# Designing a minibinder against a HigB family toxin

The target was a HigB family toxin from a type II toxin-antitoxin system of Pseudomonadota. Its binding site combined hydrophobic side chains on β-strands with several lysines and arginines.

Target sequence: MKIISVKVLRDFWAENPDAEQPLKAWVDESIKADWKTPAEIKDQYRSASILKNKRVVFNIKGNDYRLIVAVAYLRGWMFVKFIGTHKEYDVINAETIERK

Starting minibinder, 73 residues: MSEEEKKKSREAAEDFIFKYFVKYIEENGKLTAKAAEAAKSKLKDYVIENFGISISDYSEIFDSIVKEILENQ

Backbone model:
């Protein structure tokens, strides 16, 4: 998959250092993957949540962080919509939040 | 040029245009339709010459990438 953009994730882990290695692992796995359906994502990430509007929520470092992407399956692209703590996630709408 | 070679040239051009827009979004926050139109003119000769694709293939690839970005970013 291709990620738009990894810079958003790098900016986040600069402020949240314990997220760096978990996010790097997710990026590496995602770049190697060719997920064509939500089921294929769930097969690799059992705790992922599939939402409306092609969105997927990943758990990063257990329950510490939430990552939301919009997935263009036909192109193999993922658009980063949100990265934050579970506390920050609890006060946003995962189906509608836009990248800052 | 074989159909396989044409496919590889189009894929290479697509990857180049995609990486250009990823860098643009990282530097500017988001892509606008106006900025995409300006970039289409700016990149045309380089992409056609460097990857050996037709003008019609360039337009198709470029417009398809921009549409996906503008809809999903």
């Amino acid at each position: 998959m291709k990620i738009i953009s990894v810079k958003v994730l790098r900016d986040f882990w600069a402020e949240n250092p314990d997220a760096e290695q978990p996010l790097k692992a997710w990026v590496d796995e995602s770049i190697k993957a060719d997920w064509k359906t939500p089921a294929e994502i769930k097969d690799q990430y059992r705790s992922a949540s599939i939402l409306k509007n092609k969105r997927v929520v990943f758990n990063i470092k257990g329950n510490d962080y939430r990552l939301i992407v919009a997935v263009a399956y036909l192109r193999g692209w993922m658009f980063v919509k949100f990265i934050g703590t579970h506390k920050e996630y609890d006060v946003i709408n995962a189906e509608t939040i836009e990248r800052k | 040029m074989s159909e396989e070679e044409k496919k590889k040239s189009r894929e290479a051009a697509e990857d180049f245009i995609f990486k250009y827009f990823v860098k643009y979004i990282e530097e500017n926050g988001k892509l606008t339709a106006k900025a995409a139109e300006a970039a289409k003119s700016k990149l045309k000769d380089y992409v056609i010459e460097n990857f050996g694709i037709s003008i019609s293939d360039y337009s198709e690839i470029f417009d398809s990438i921009v549409k996906e970005i503008l809809e999903n970013q």

Target Ile4, Ala72, Trp77 and Phe79 supplied the nonpolar surface, while target Lys2, Lys7, Arg10, Arg75, Lys81 and Arg99 supplied positive charge. The binder met this site mainly through helices 1 and 3.

All structures and binding outcomes here were predicted by computation rather than measured. Each design was compared with the parent sequence, meaning the best design up to that point.

## 1. Asp15 to Asn, Val22 to Ala, Glu68 to Phe

Changing Asp15 to Asn, Val22 to Ala and Glu68 to Phe gave a far poorer predicted binder. In the parent sequence, Asp15 on helix 1 formed a salt bridge with target Lys2, and Glu68 on helix 3 formed another with target Arg75. The neutral replacements made neither, although Phe68 reached target Phe79. Ala22 gave up a slight contact with target Ser5. Removing acids from a basic site was a plausible cost, but no single substitution could be blamed.

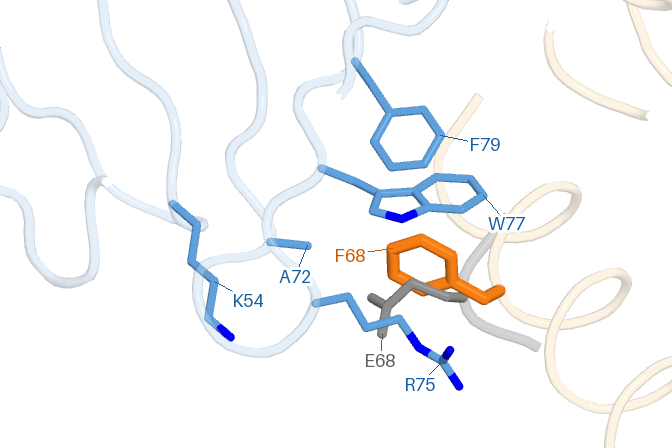
Glu68 to Phe, with the old side chain gray, the new one orange, and target residues including Arg75, Trp77 and Phe79 blue. Only one of the repeated predictions is pictured each time, with dashes for its possible hydrogen bonds; the description keeps to bonds found in a majority of the models.

## 2. Ile65 to Arg, Glu68 to Gly, Ile69 to Met

Together, Ile65 to Arg, Glu68 to Gly and Ile69 to Met were expected to reduce affinity. Met69 settled against target Ile4, Trp77 and Phe79, a surface that isoleucine had only grazed. However, Arg65 brought positive charge close to target Arg75 just as Gly68 removed the acid that had paired with it. Repulsion, perhaps with glycine's tendency to loosen a helix, may have outweighed the added packing.

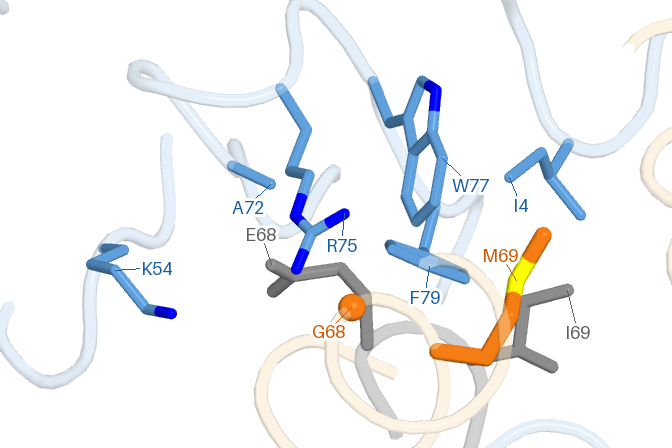
Glu68 to Gly and Ile69 to Met, with target Ile4, Arg75, Trp77 and Phe79.

## 3. Ile25 to Val, Glu26 to Val, Glu68 to Asp

The combination of Ile25 to Val, Glu26 to Val and Glu68 to Asp was predicted to be very harmful. Val25 stayed in marginal contact with target Ile4 and Arg99, while Val26 kept target Lys7 but lost target Ser5. Asp68 preserved the salt bridge to target Arg75 yet no longer reached target Ala72. All three side chains had become shorter, so lost reach was one possible explanation.

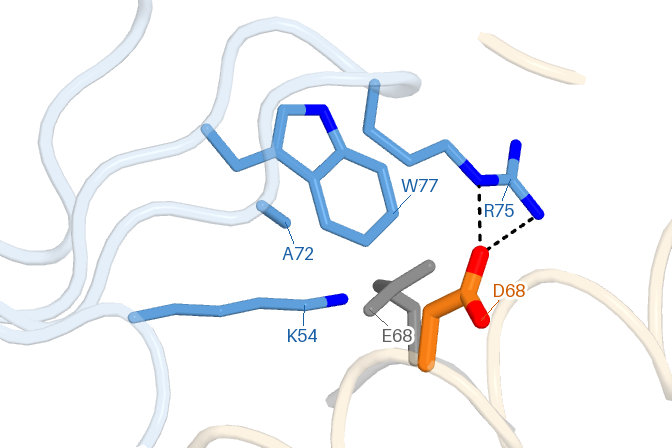
Glu68 to Asp, with target Ala72, Arg75 and Trp77.

## 4. Phe18 to Tyr, Glu68 to Ser, Gln73 to Leu

Substituting Phe18 to Tyr, Glu68 to Ser and Gln73 to Leu was expected to reduce affinity sharply. On helix 1, Tyr18 retained the ring's contacts with target Lys2, Ile4 and Trp77 and added a hydrogen bond to the backbone of target Ile3. Ser68 exchanged the salt bridge with target Arg75 for a hydrogen bond. At the binder's C terminus, Leu73 lost close packing with target Phe79 and a backbone hydrogen bond to target Lys81. The new hydrogen bonds apparently did not compensate.

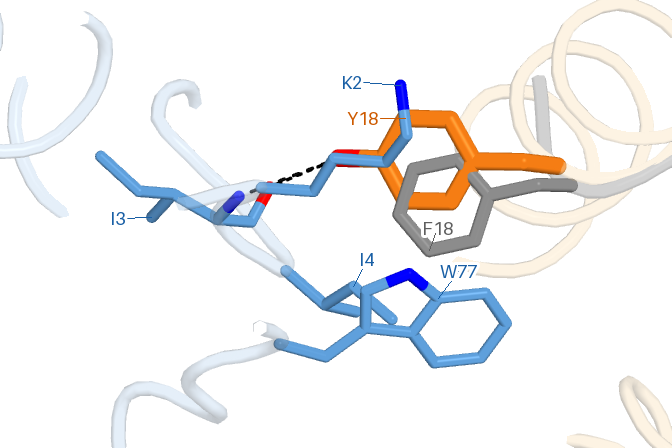
Phe18 to Tyr, with target Lys2, Ile3, Ile4 and Trp77.

## 5. Phe16 to Tyr, Lys19 to Ser, Asp45 to Glu

Phe16 to Tyr, Lys19 to Ser and Asp45 to Glu were jointly predicted to be harmless, but offered no advantage and were not kept. These positions on helices 1 and 2 had no lasting contact with the target before or after. The salt bridge from binder Glu68 to target Arg75 disappeared from the model, a hint that this pairing alone did not decide the outcome.

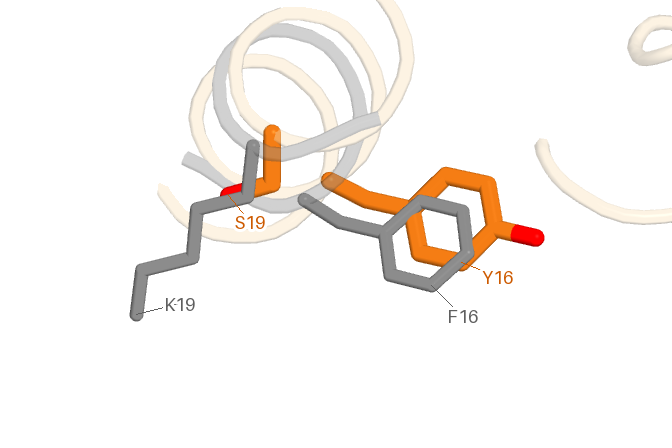
Phe16 to Tyr and Lys19 to Ser, with no target residue near enough to be drawn.

## 6. Glu26 to Asp, Ala36 to Gly, Glu68 to Phe

With Glu26 to Asp, Ala36 to Gly and Glu68 to Phe, the design was a poorer predicted binder. Asp26 hydrogen-bonded to target Ser5, where glutamate had packed, and stayed against target Lys7. Position 36 on helix 2 remained out of contact. Phe68 again gained target Phe79 at the expense of the salt bridge, and binder Ser64 lost its backbone hydrogen bond to target Arg75. Weaker polar pairing around that arginine may have contributed.

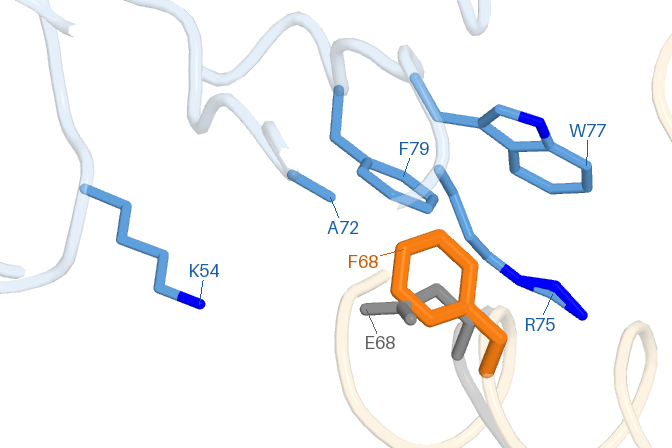
Glu68 to Phe, with target Ala72, Arg75, Trp77 and Phe79.

## 7. Ile25 to Tyr, Glu26 to Thr, Ser64 to Tyr

Ile25 to Tyr, Glu26 to Thr and Ser64 to Tyr produced a much poorer predicted binder. Previously, Ile25 had brushed target Ile4 and Arg99, Glu26 had rested against target Ser5 and Lys7, and Ser64 had hydrogen-bonded to target Arg75. The new design could not be placed reliably on the target. The bulky tyrosines might have crowded the interface, but there were no dependable contacts to confirm it.

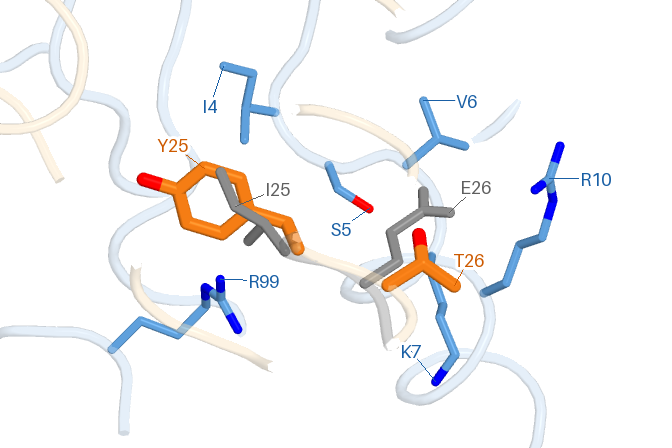
Glu26 to Thr and Ile25 to Tyr, with target Ile4, Ser5, Lys7 and Arg99.

## 8. Glu3 to Lys, Lys19 to Asp, Ile65 to Met

Glu3 to Lys, Lys19 to Asp and Ile65 to Met were together expected to enhance affinity, and this design replaced the starting one as the parent sequence. Neither charge reversal on helix 1 made a persistent target contact. Met65 lay against target Trp77, as isoleucine had, and binder Ile69 now joined it there. Unbranched, flexible methionine may have fitted the indole ring more comfortably, though this design could not separate the three effects.

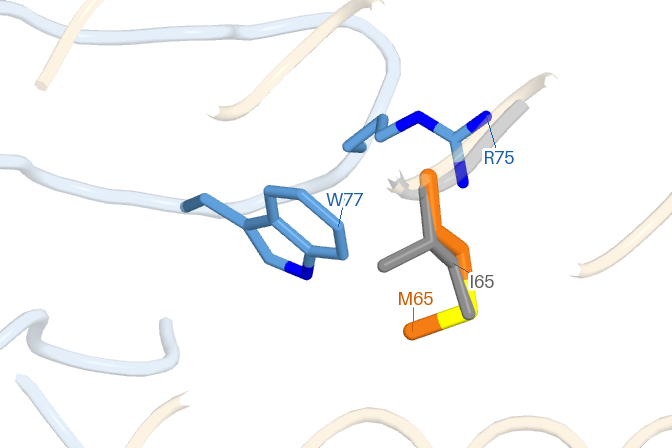
Ile65 to Met, with target Arg75 and Trp77.

## 9. Glu26 to Asp

On its own, Glu26 to Asp was predicted to be harmful. In this parent sequence, glutamate lay along target Ser5 and Lys7 and formed a salt bridge with target Arg10. Aspartate hydrogen-bonded to that serine and still touched the lysine, but the bridge was gone, as was the backbone hydrogen bond from binder Gly29 to target Arg99. Since the charge was unchanged, glutamate's extra methylene group seemed to matter.

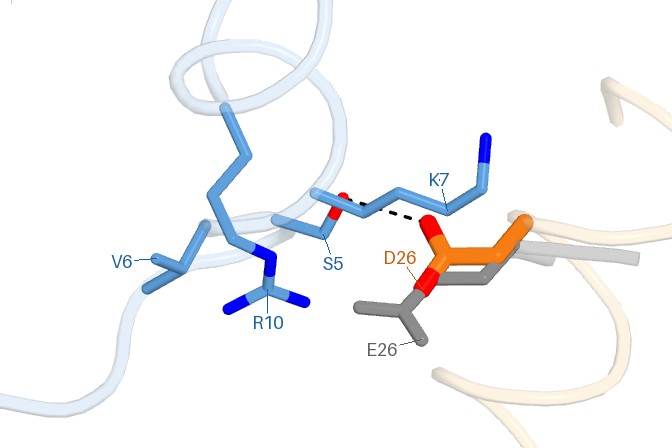
Glu26 to Asp, with target Ser5, Lys7 and Arg10.

## 10. Glu11 to Lys

Changing Glu11 to Lys gave a better predicted binder, which became the parent sequence. The glutamate on helix 1 had made no stable target contact, whereas the lysine sat near target Lys2. Neighbouring positive charges would ordinarily repel, so the contacts did not explain the gain.

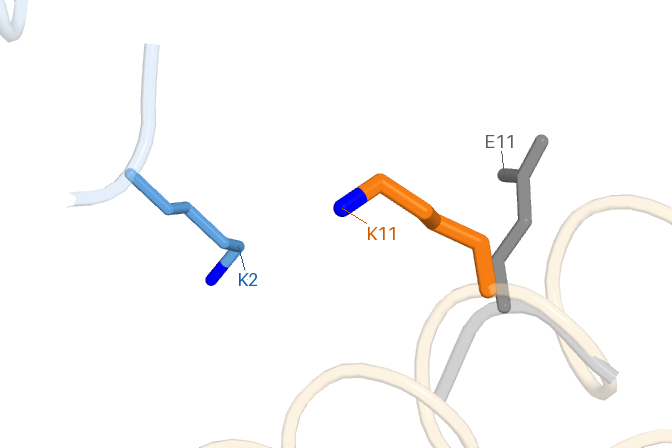
Glu11 to Lys, with target Lys2.

## 11. Lys6 to Arg

Lys6 to Arg was expected to leave affinity about the same and was not carried forward. Neither side chain engaged the target from this position early in helix 1. A neutral result was reasonable for a substitution that preserved charge outside the interface.

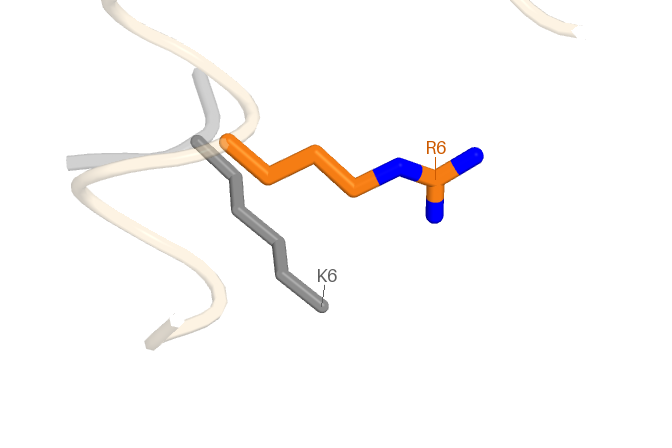
Lys6 to Arg, with no target residue close enough to appear.

## 12. Glu68 to Phe

Made alone, Glu68 to Phe was predicted to be very harmful. The ring kept contact with target Ala72, Arg75 and Trp77 and added target Phe79, but target Arg75 lost both this salt bridge and its backbone hydrogen bond with binder Ser64. Farther away, binder Ile69 left target Trp77, and target Lys2 switched its salt bridge from binder Asp15 to Asp19. Glutamate probably suited this spot because its methylene groups could pack while its carboxylate met the arginine. Phenylalanine offered only packing and appeared to disturb its neighbours.

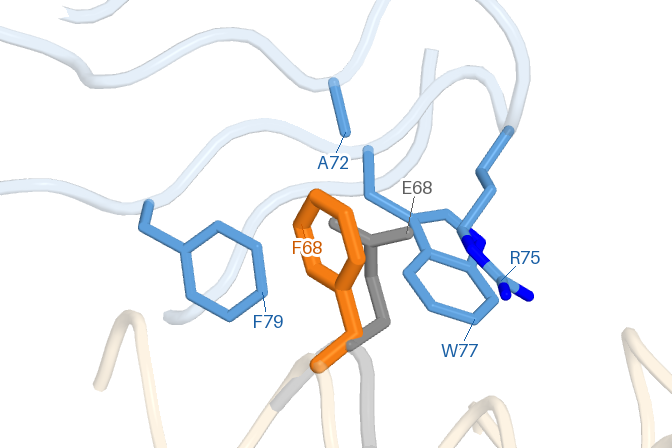
Glu68 to Phe, shown beside target Ala72, Arg75, Trp77 and Phe79.

## 13. Asp15 to Asn, Glu26 to Asp, Gln73 to Asn

Combining Asp15 to Asn, Glu26 to Asp and Gln73 to Asn was expected to reduce affinity. Asn15 held target Lys2 by a hydrogen bond in place of a salt bridge, and Asn73 lost the packing with target Phe79 and the backbone hydrogen bond to target Lys81. Asp26 gained a salt bridge with target Arg99, but binder Gly29 again lost its hydrogen bond to that residue. Even conservative substitutions could therefore rearrange the polar contacts.

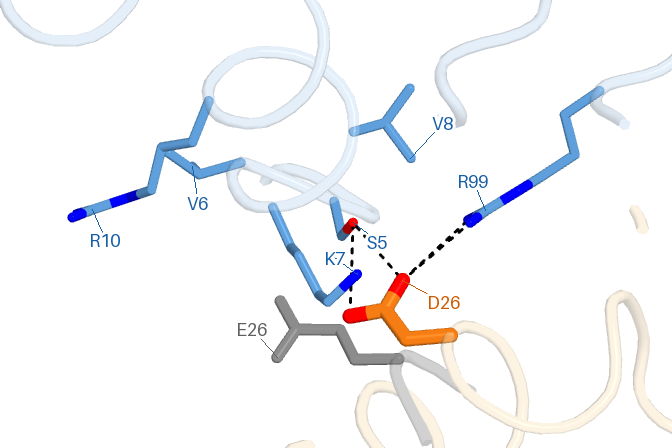
Glu26 to Asp, with target Ser5, Lys7, Arg10 and Arg99.

## 14. Met65 to Ile

Reverting Met65 to Ile yielded a poorer predicted binder. Both side chains touched target Trp77, but with isoleucine, binder Ile69 lost that ring and binder Glu68 lost target Ala72. Target Lys2 also changed partners from binder Asp15 to Asp19, while binder Glu14 gained a salt bridge with target Arg75. This reversal isolated a benefit of methionine, which plausibly let the neighbouring residues of helix 3 sit more closely against the target.

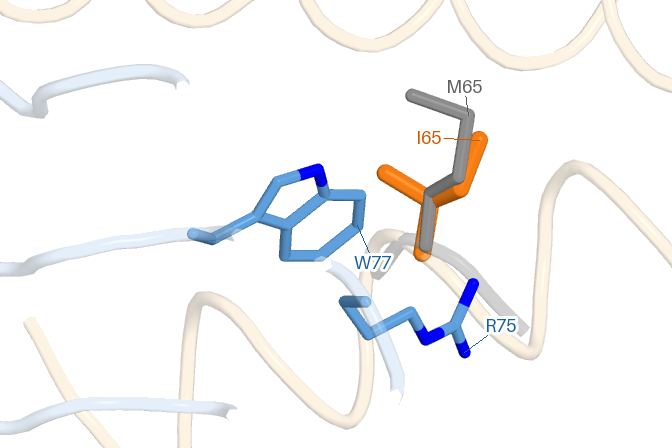
Met65 to Ile, with target Arg75 and Trp77.

## 15. Asp15 to Asn, Glu68 to Phe, Gln73 to Asn

As a set, Asp15 to Asn, Glu68 to Phe and Gln73 to Asn were predicted to be harmful. Asn15 only skimmed target Lys2, and Asn73 kept just glancing contacts around target Phe79 and Lys81. Phe68 spread onto target Met78 and Phe79 but left target Arg75, which gained a salt bridge with binder Glu14. As in every design containing Phe68, binder Ser64 lost its backbone hydrogen bond to that arginine. Wider nonpolar contact again seemed a poor exchange for polar pairing.

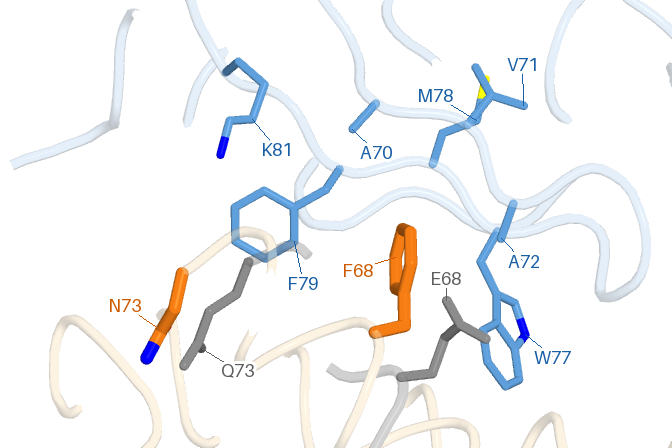
Glu68 to Phe and Gln73 to Asn, with target Ala72, Trp77, Met78, Phe79 and Lys81.

## 16. Phe18 to Trp

Phe18 to Trp was expected to reduce affinity greatly. The larger ring kept the contacts with target Lys2, Ile4 and Trp77 and added target Ile3, while binder Ile25 closed onto target Ile4. These additions did not account for the result. The indole may have fitted awkwardly in a space suited to a phenyl ring.

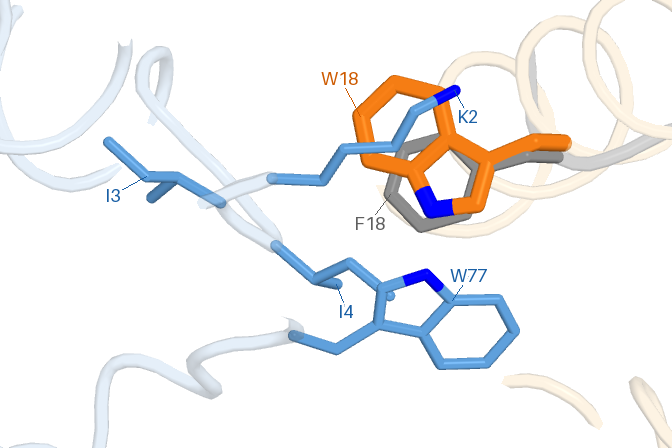
Phe18 to Trp, with target Lys2, Ile3, Ile4 and Trp77.

## The final sequence

Design 10 was the best overall and a far better predicted binder than the starting sequence. It carried Glu3 to Lys, Glu11 to Lys, Lys19 to Asp and Ile65 to Met, and its interface was modelled with confidence.

Final minibinder: MSKEEKKKSRKAAEDFIFDYFVKYIEENGKLTAKAAEAAKSKLKDYVIENFGISISDYSEIFDSMVKEILENQ

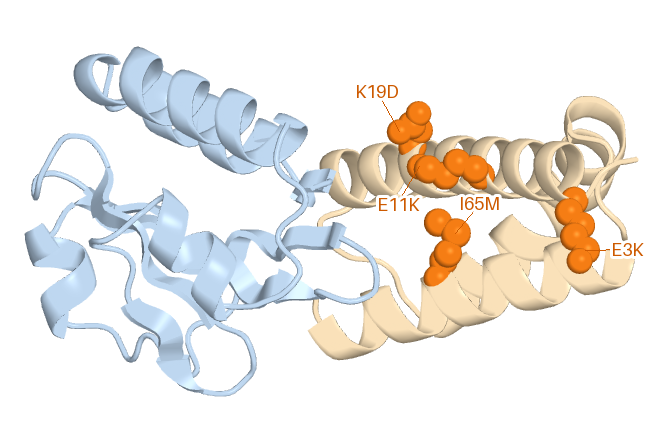
The whole final complex, with the target pale blue, the binder pale orange, and side chains that differ from the start as orange spheres.

## What this target wanted from a binder

The predictions favored well-fitted hydrophobic side chains around target Trp77: phenylalanine at binder position 18 and methionine at 65, supported by Ile69. Beside these, they favored glutamate at binder position 68, facing target Arg75, and at 26, along target Ser5 and Lys7. Lysine was preferred to glutamate at binder position 11, for no evident structural reason.

The favored interface also retained binder Asp15 against target Lys2, Gly29 against target Arg99, Ser64 against target Arg75, and Asn72 and Gln73 against target Phe79 and Lys81, although none of these was tested alone.

The clearest substitutions to avoid were Phe18 to Trp, Glu26 to Asp, Met65 to Ile and Glu68 to Phe. Across this site, the predictions favored side chains of matching length and shape that preserved the polar contacts over bigger rings that merely touched more of the target.